Scientist: The target is the growth inhibitor PemK, from unclassified Limnohabitans: MTSKPSFSVGDVVMIVFPYTDLSSNKLRPAVLITHPDRDGDFIAAAVTSKSGHEGSLPLSNTDMVAGNLKKDSYIRADKLFTFHASIVKRNIGQVKPGIVRNTLNVLCPVLGCC

The starting design is a 69-residue minibinder: MSREERRRRRRFKLLGSNSLFSYLSQNGVRASVEDAIEEVVEFFRGEYDEEEPRRTARRLIRRIREAFQ

Predicted complex (target, then binder):
Amino acid sequence: MTSKPSFSVGDVVMIVFPYTDLSSNKLRPAVLITHPDRDGDFIAAAVTSKSGHEGSLPLSNTDMVAGNLKKDSYIRADKLFTFHASIVKRNIGQVKPGIVRNTLNVLCPVLGCC
Amino acid sequence: MSREERRRRRRFKLLGSNSLFSYLSQNGVRASVEDAIEEVVEFFRGEYDEEEPRRTARRLIRRIREAFQ
């Protein structure tokens, strides 16, 4: 990557998430959990400020190596999705490496990885 | 490919991946990878050729497994 901004595993980005409602282009934060594939697609986990989701992981500014969260948040390990780099509106920071691993651990038993 | 088709493919990738991973995480040890793939196929029934959701779901699962490496 020599000529444009690159994204890294653990980056916290703002994206447009469809299906949040039929009339909305709301920006949503997400944490990148993979490098981009050959098509430029990432897999990411949704980030929310709402508590109470079973299996969500707390995310606060002490978990960030760069950037800041406006408020305490949660990583939805049950809400992974893929998207192309072109729909990223902003990069707002990066989480510590262990946070990404913890997020993946939710799926590890089902996928036979641990 | 038209702009509408390009938008539809991006929406498919986003929604299909969300459906797949939500199924796996919510059903835990009772789910199999093949059951999760069939859930994605059913989610898009009538909208896409059946082969496309299967191929996409299998690729996504492979990528997550590789991320643990």

Where is the site?

Colleague: It spans the target's helix at L104 to L111, strand residues including I43 and L80 to F83, and loops carrying F17 to Y19, D37 to D41, and E54. All structures and binding changes here are model predictions, not observations.

Scientist: The first mutant has S to I at position 25, in the binder's first helix, and V to P at 29, in the following loop. Does it attach better?

Colleague: The start has no reliable placement to show the old contacts. Yes, the mutant is predicted to attach better, and it becomes the baseline. I25 lies against the target's E54, D78 and L107, while P29 makes no lasting contact. Added nonpolar surface and a stiffer loop could both help.

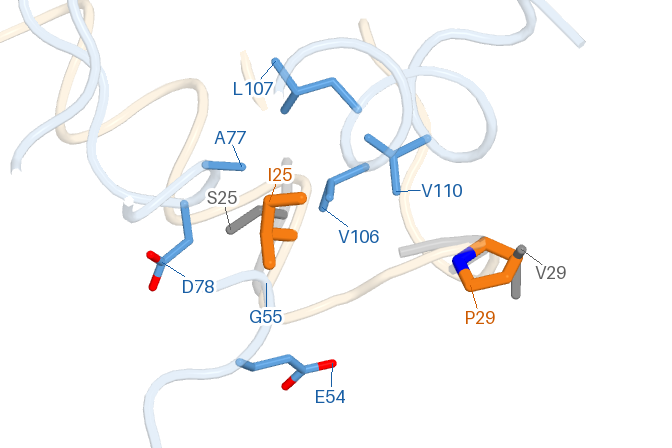
S to I at 25 and V to P at 29, with old side chains gray, new ones orange, and target residues, including E54, D78 and L107, blue. Dashes in these pictures mark polar contacts in a single prediction; the description keeps to bonds found in a majority of the models.

Scientist: In the third helix, R65 touches the target's L111 and C113 and hydrogen-bonds to the L111 backbone. Is R to N at 65 likely to be stickier?

Colleague: No, it is predicted to be less sticky, and its placement becomes uncertain. Asparagine is probably too short to replace those contacts.

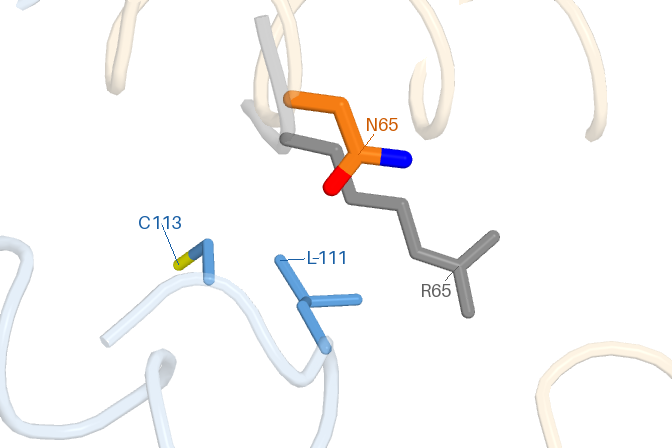
R to N at 65, near the target's L111 and C113.

Scientist: Binder L14 touches the target's P18 and F81, F21 touches L80, and L24 touches V110. What would you anticipate from L to K at 14, F to T at 21 and L to A at 24 together?

Colleague: A decline in predicted binding. K14 meets F17, T21 touches D78, L80 and L107 and hydrogen-bonds to the D78 backbone, and A24 meets L107 and V110. Binder N18 loses its backbone bond to L80. Giving up three large nonpolar side chains probably hurts, though their shares cannot be separated.

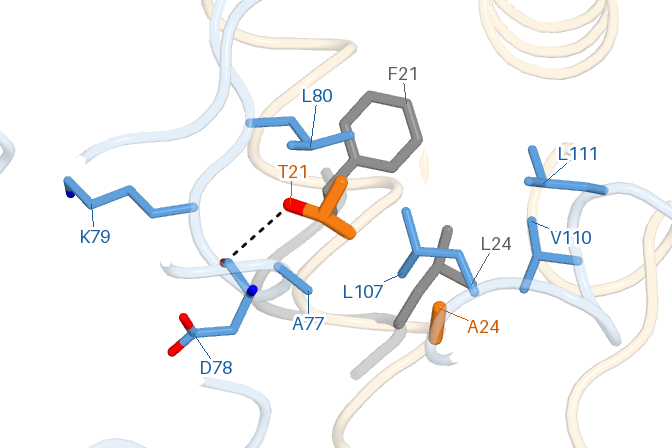
F to T at 21 and L to A at 24, near the target's D78, L80, L107 and V110.

Scientist: How does L to M at 24 rank, given that leucine's contact with V110?

Colleague: Below the baseline in predicted binding. M24 reaches both V110 and L111, but binder R10 and K13 lose some links to the target's aspartates. Flexible methionine may fit less snugly than branched leucine.

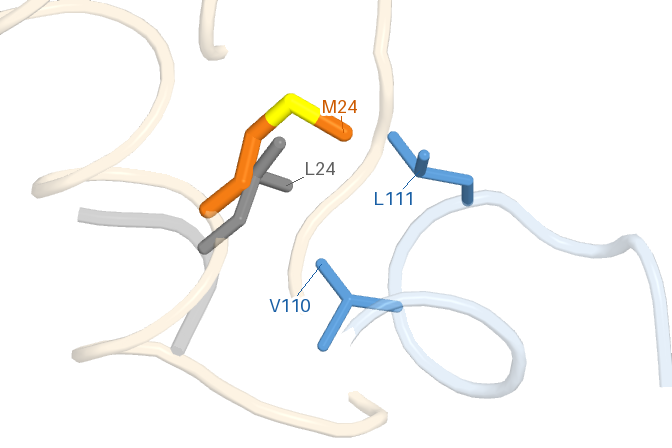
L to M at 24, beside the target's V110 and L111.

Scientist: Binder I64, in the third helix, rests against the target's I33, I43 and L111. Does I to V at 64 attach better?

Colleague: No, it is predicted to attach about as before, so isoleucine stays. Valine keeps I43 and L111, suggesting that the I33 contact is dispensable.

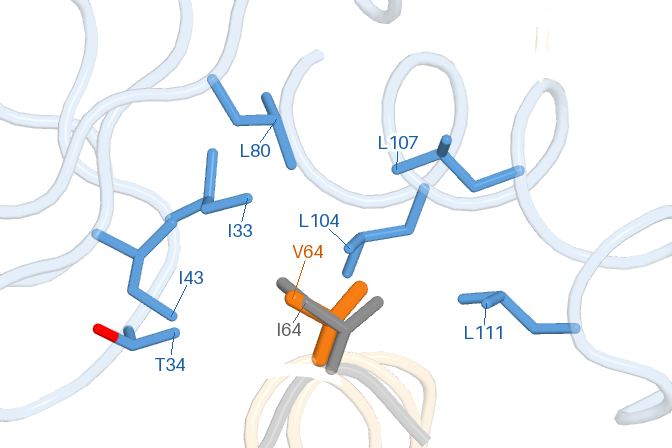
I to V at 64, near the target's I33, I43 and L111.

Scientist: Binder K13 forms salt bridges with the target's D37, D39 and D41 and touches T82. Is K to T at 13 stickier?

Colleague: No, the prediction is less sticky. Threonine keeps only T82, the binder shifts, and its S17 loses a hydrogen bond to T82. That acidic loop likely needs a long, positive partner.

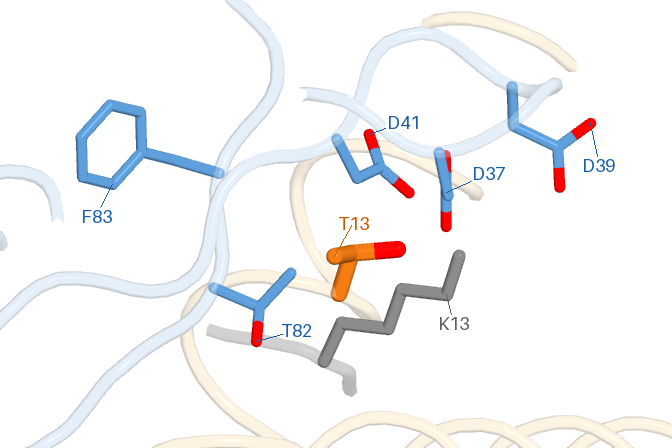
K to T at 13, near the target's D37, D39, D41 and T82.

Scientist: What would you anticipate from I to F at 64, the position facing I33, I43 and L111?

Colleague: A predicted decline. The ring touches L80, L104, L107, L111 and C113 but leaves I33 and I43. Since valine is tolerated, the ring may be too bulky to sit in the same place.

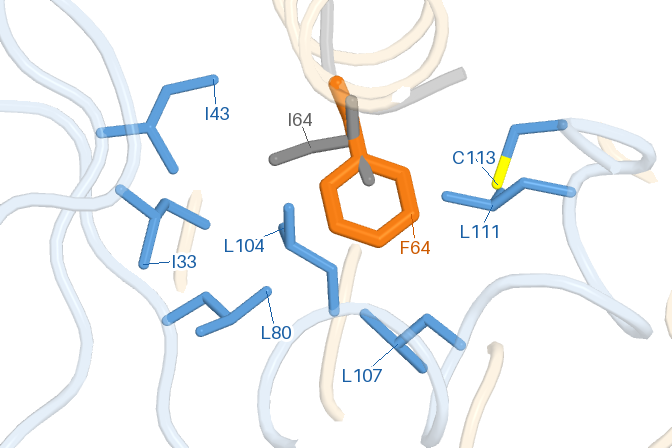
I to F at 64, among the target's I43, L80, L104, L107 and L111.

Scientist: Where does F to H at 21 rank, replacing the ring against the target's L80?

Colleague: Far below the baseline in predicted binding, with no dependable placement. Histidine is also a ring, but its polar nitrogens probably suit this greasy surface poorly.

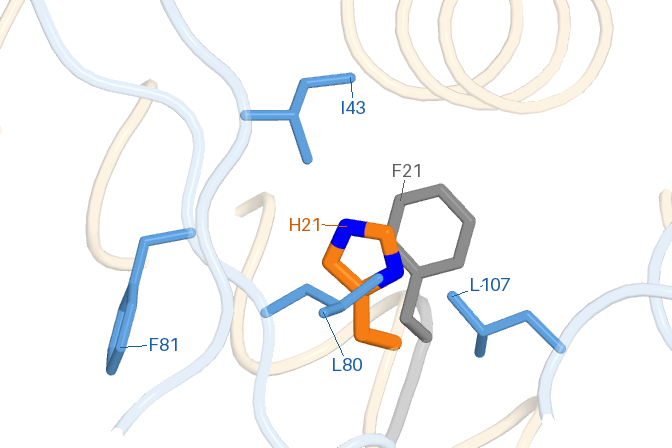
F to H at 21, near the target's L80 and L107.

Scientist: Take L to A at 24 alone, at the V110 contact. Does that attach better?

Colleague: No, it is predicted to attach less well, and the model cannot place it reliably. With methionine also worse, both size and shape seem to matter here.

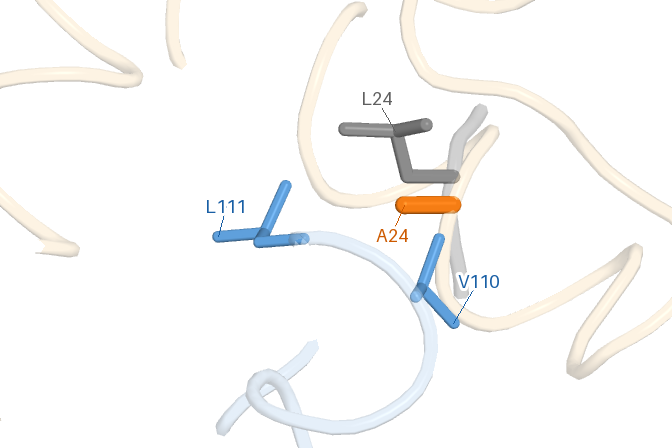
L to A at 24, beside the target's V110 and L111.

Scientist: Binder L60, in the third helix, only grazes the target's I43 and T82. Is L to V at 60 stickier?

Colleague: No, predicted binding is essentially unchanged, and leucine stays. Valine grazes the same pair. Binder R59 gains a salt bridge to D39, while R10 and K13 lose the same links as with methionine at 24, so those losses alone may not explain that decline.

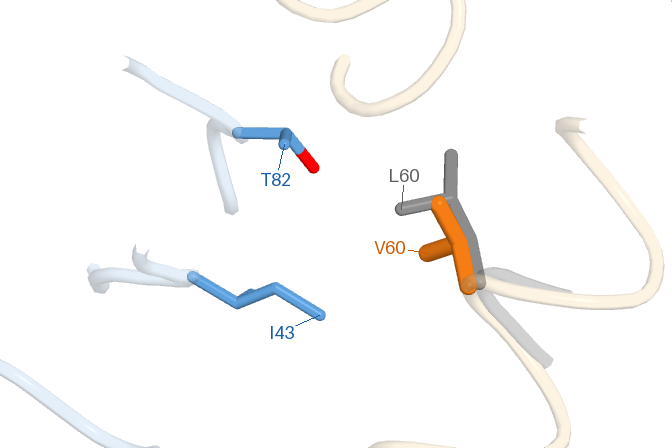
L to V at 60, near the target's I43 and T82.

Scientist: Binder R10 bonds to the target's D39 backbone, pairs with D41 and touches H84. What about R to N at 10, with L to M at 24, the V110 contact?

Colleague: The model anticipates a decline. N10 just brushes H84 and I87, M24 touches L111, and K13 loses its bridges to D37 and D39. Less charge pairing may contribute, but methionine alone is already unfavorable.

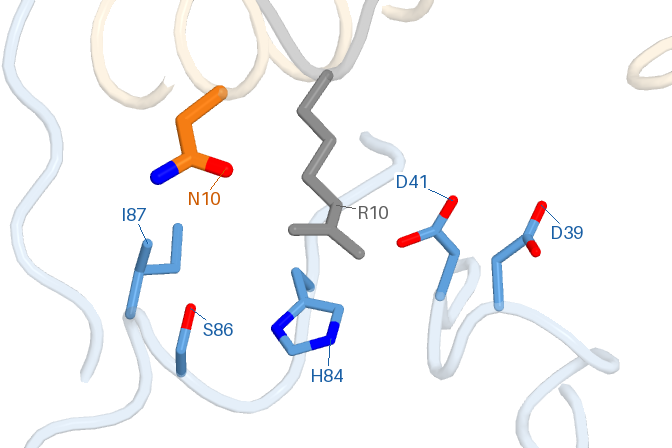
R to N at 10, near the target's D39, D41, H84 and I87.

Scientist: G28, in the binder's loop, has only a glancing contact with the target's V110. How does G to R at 28 rank?

Colleague: Above the baseline in predicted binding, so it is carried forward. R28 forms a salt bridge with E54 and lies along V110, probably using both its charged tip and its nonpolar stem. The gain comes despite R10 losing its contacts.

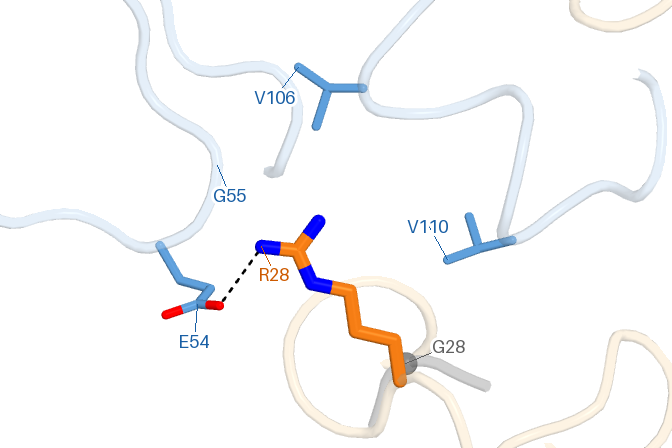
G to R at 28, near the target's E54 and V110.

Scientist: Does L to F at 14, where leucine touches the target's P18 and F81, attach better?

Colleague: Yes, it is predicted to attach far better and becomes the baseline. F14 keeps both contacts and adds F17, Y19 and F83, while K13 regains bridges to D37 and D39. The broad ring likely fills this aromatic cluster better than leucine does.

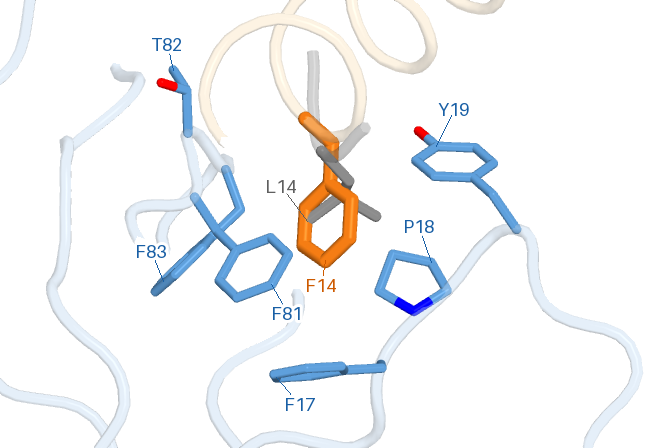
L to F at 14, among the target's F17, P18, Y19, F81 and F83.

Scientist: In the first helix, F12 and N27 have no stable target contact, and Q26 skims the target's D78. Are F to L at 12, Q to R at 26 and N to R at 27 together stickier?

Colleague: Yes, the prediction is stickier, and all three are kept. The contacts don't explain it: L12 and R27 make no lasting ones, and R26 sits near the target's similarly charged R76.

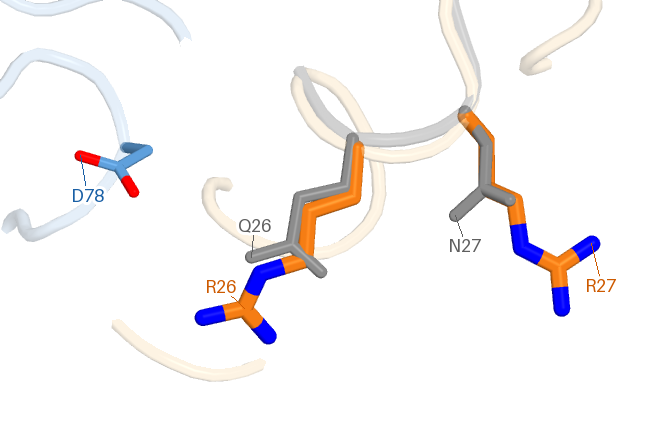
Q to R at 26 and N to R at 27, near the target's D78.

Scientist: Binder I25 now touches the target's E54, D78, V106 and L107. What would you anticipate from I to V at 25?

Colleague: Essentially no predicted change, so isoleucine remains. Valine keeps the same partners, suggesting that a smaller branched side chain suffices.

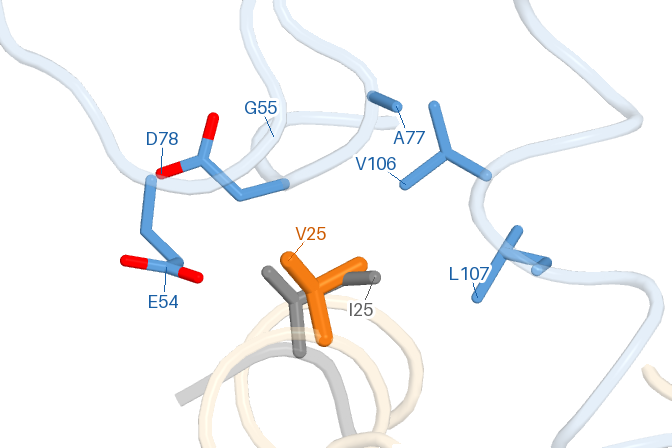
I to V at 25, near the target's E54, D78, V106 and L107.

Scientist: Binder R10 now touches the target's H84, and F21 touches L80 and L107. How do R to I at 10 and F to V at 21 rank together?

Colleague: Below the baseline in predicted binding. I10 hardly reaches Y19, and V21 touches D78, L80 and L107. K13 loses its bridge to D37, and I25 trades V106 and L107 for V110. Losing the ring may matter, as with threonine and histidine, but neither substitution is isolated.

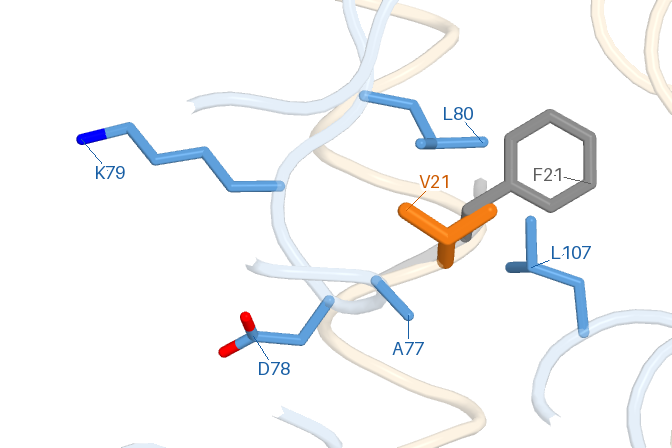
F to V at 21, near the target's D78, L80 and L107.

Scientist: Which design comes out best?

Colleague: The one carrying L12, F14, I25, R26, R27, R28 and P29, predicted to bind far better than the start, with a confidently modelled interface: MSREERRRRRRLKFLGSNSLFSYLIRRRPRASVEDAIEEVVEFFRGEYDEEEPRRTARRLIRRIREAFQ

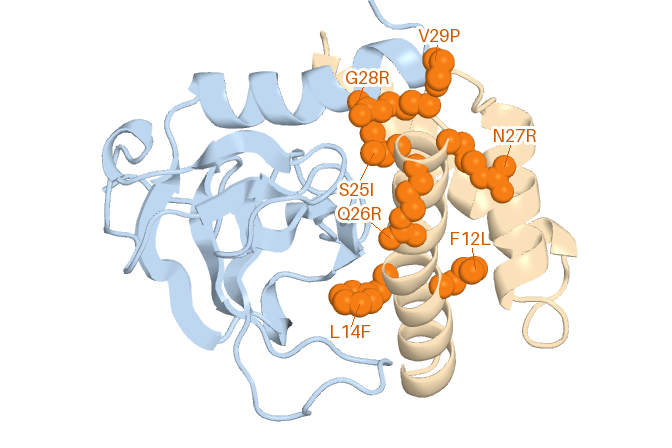
The final complex, with the target pale blue, the binder pale orange and side chains that differ from the start as orange spheres.

Scientist: So what does this target want from a binder?

Colleague: The predictions favor a nonpolar core flanked by positive charges. On the binder, that means phenylalanine at 14 for the aromatic cluster and at 21 for L80 and L107, leucine at 24 for V110, and isoleucine or valine at 25 and 64. Around these, they favor K13 for the acidic loop, R28 for E54 and R65 for the L111 backbone. They disfavor a polar ring at 21, alanine or methionine at 24, a bulky ring at 64, and short, neutral side chains at 13 or 65.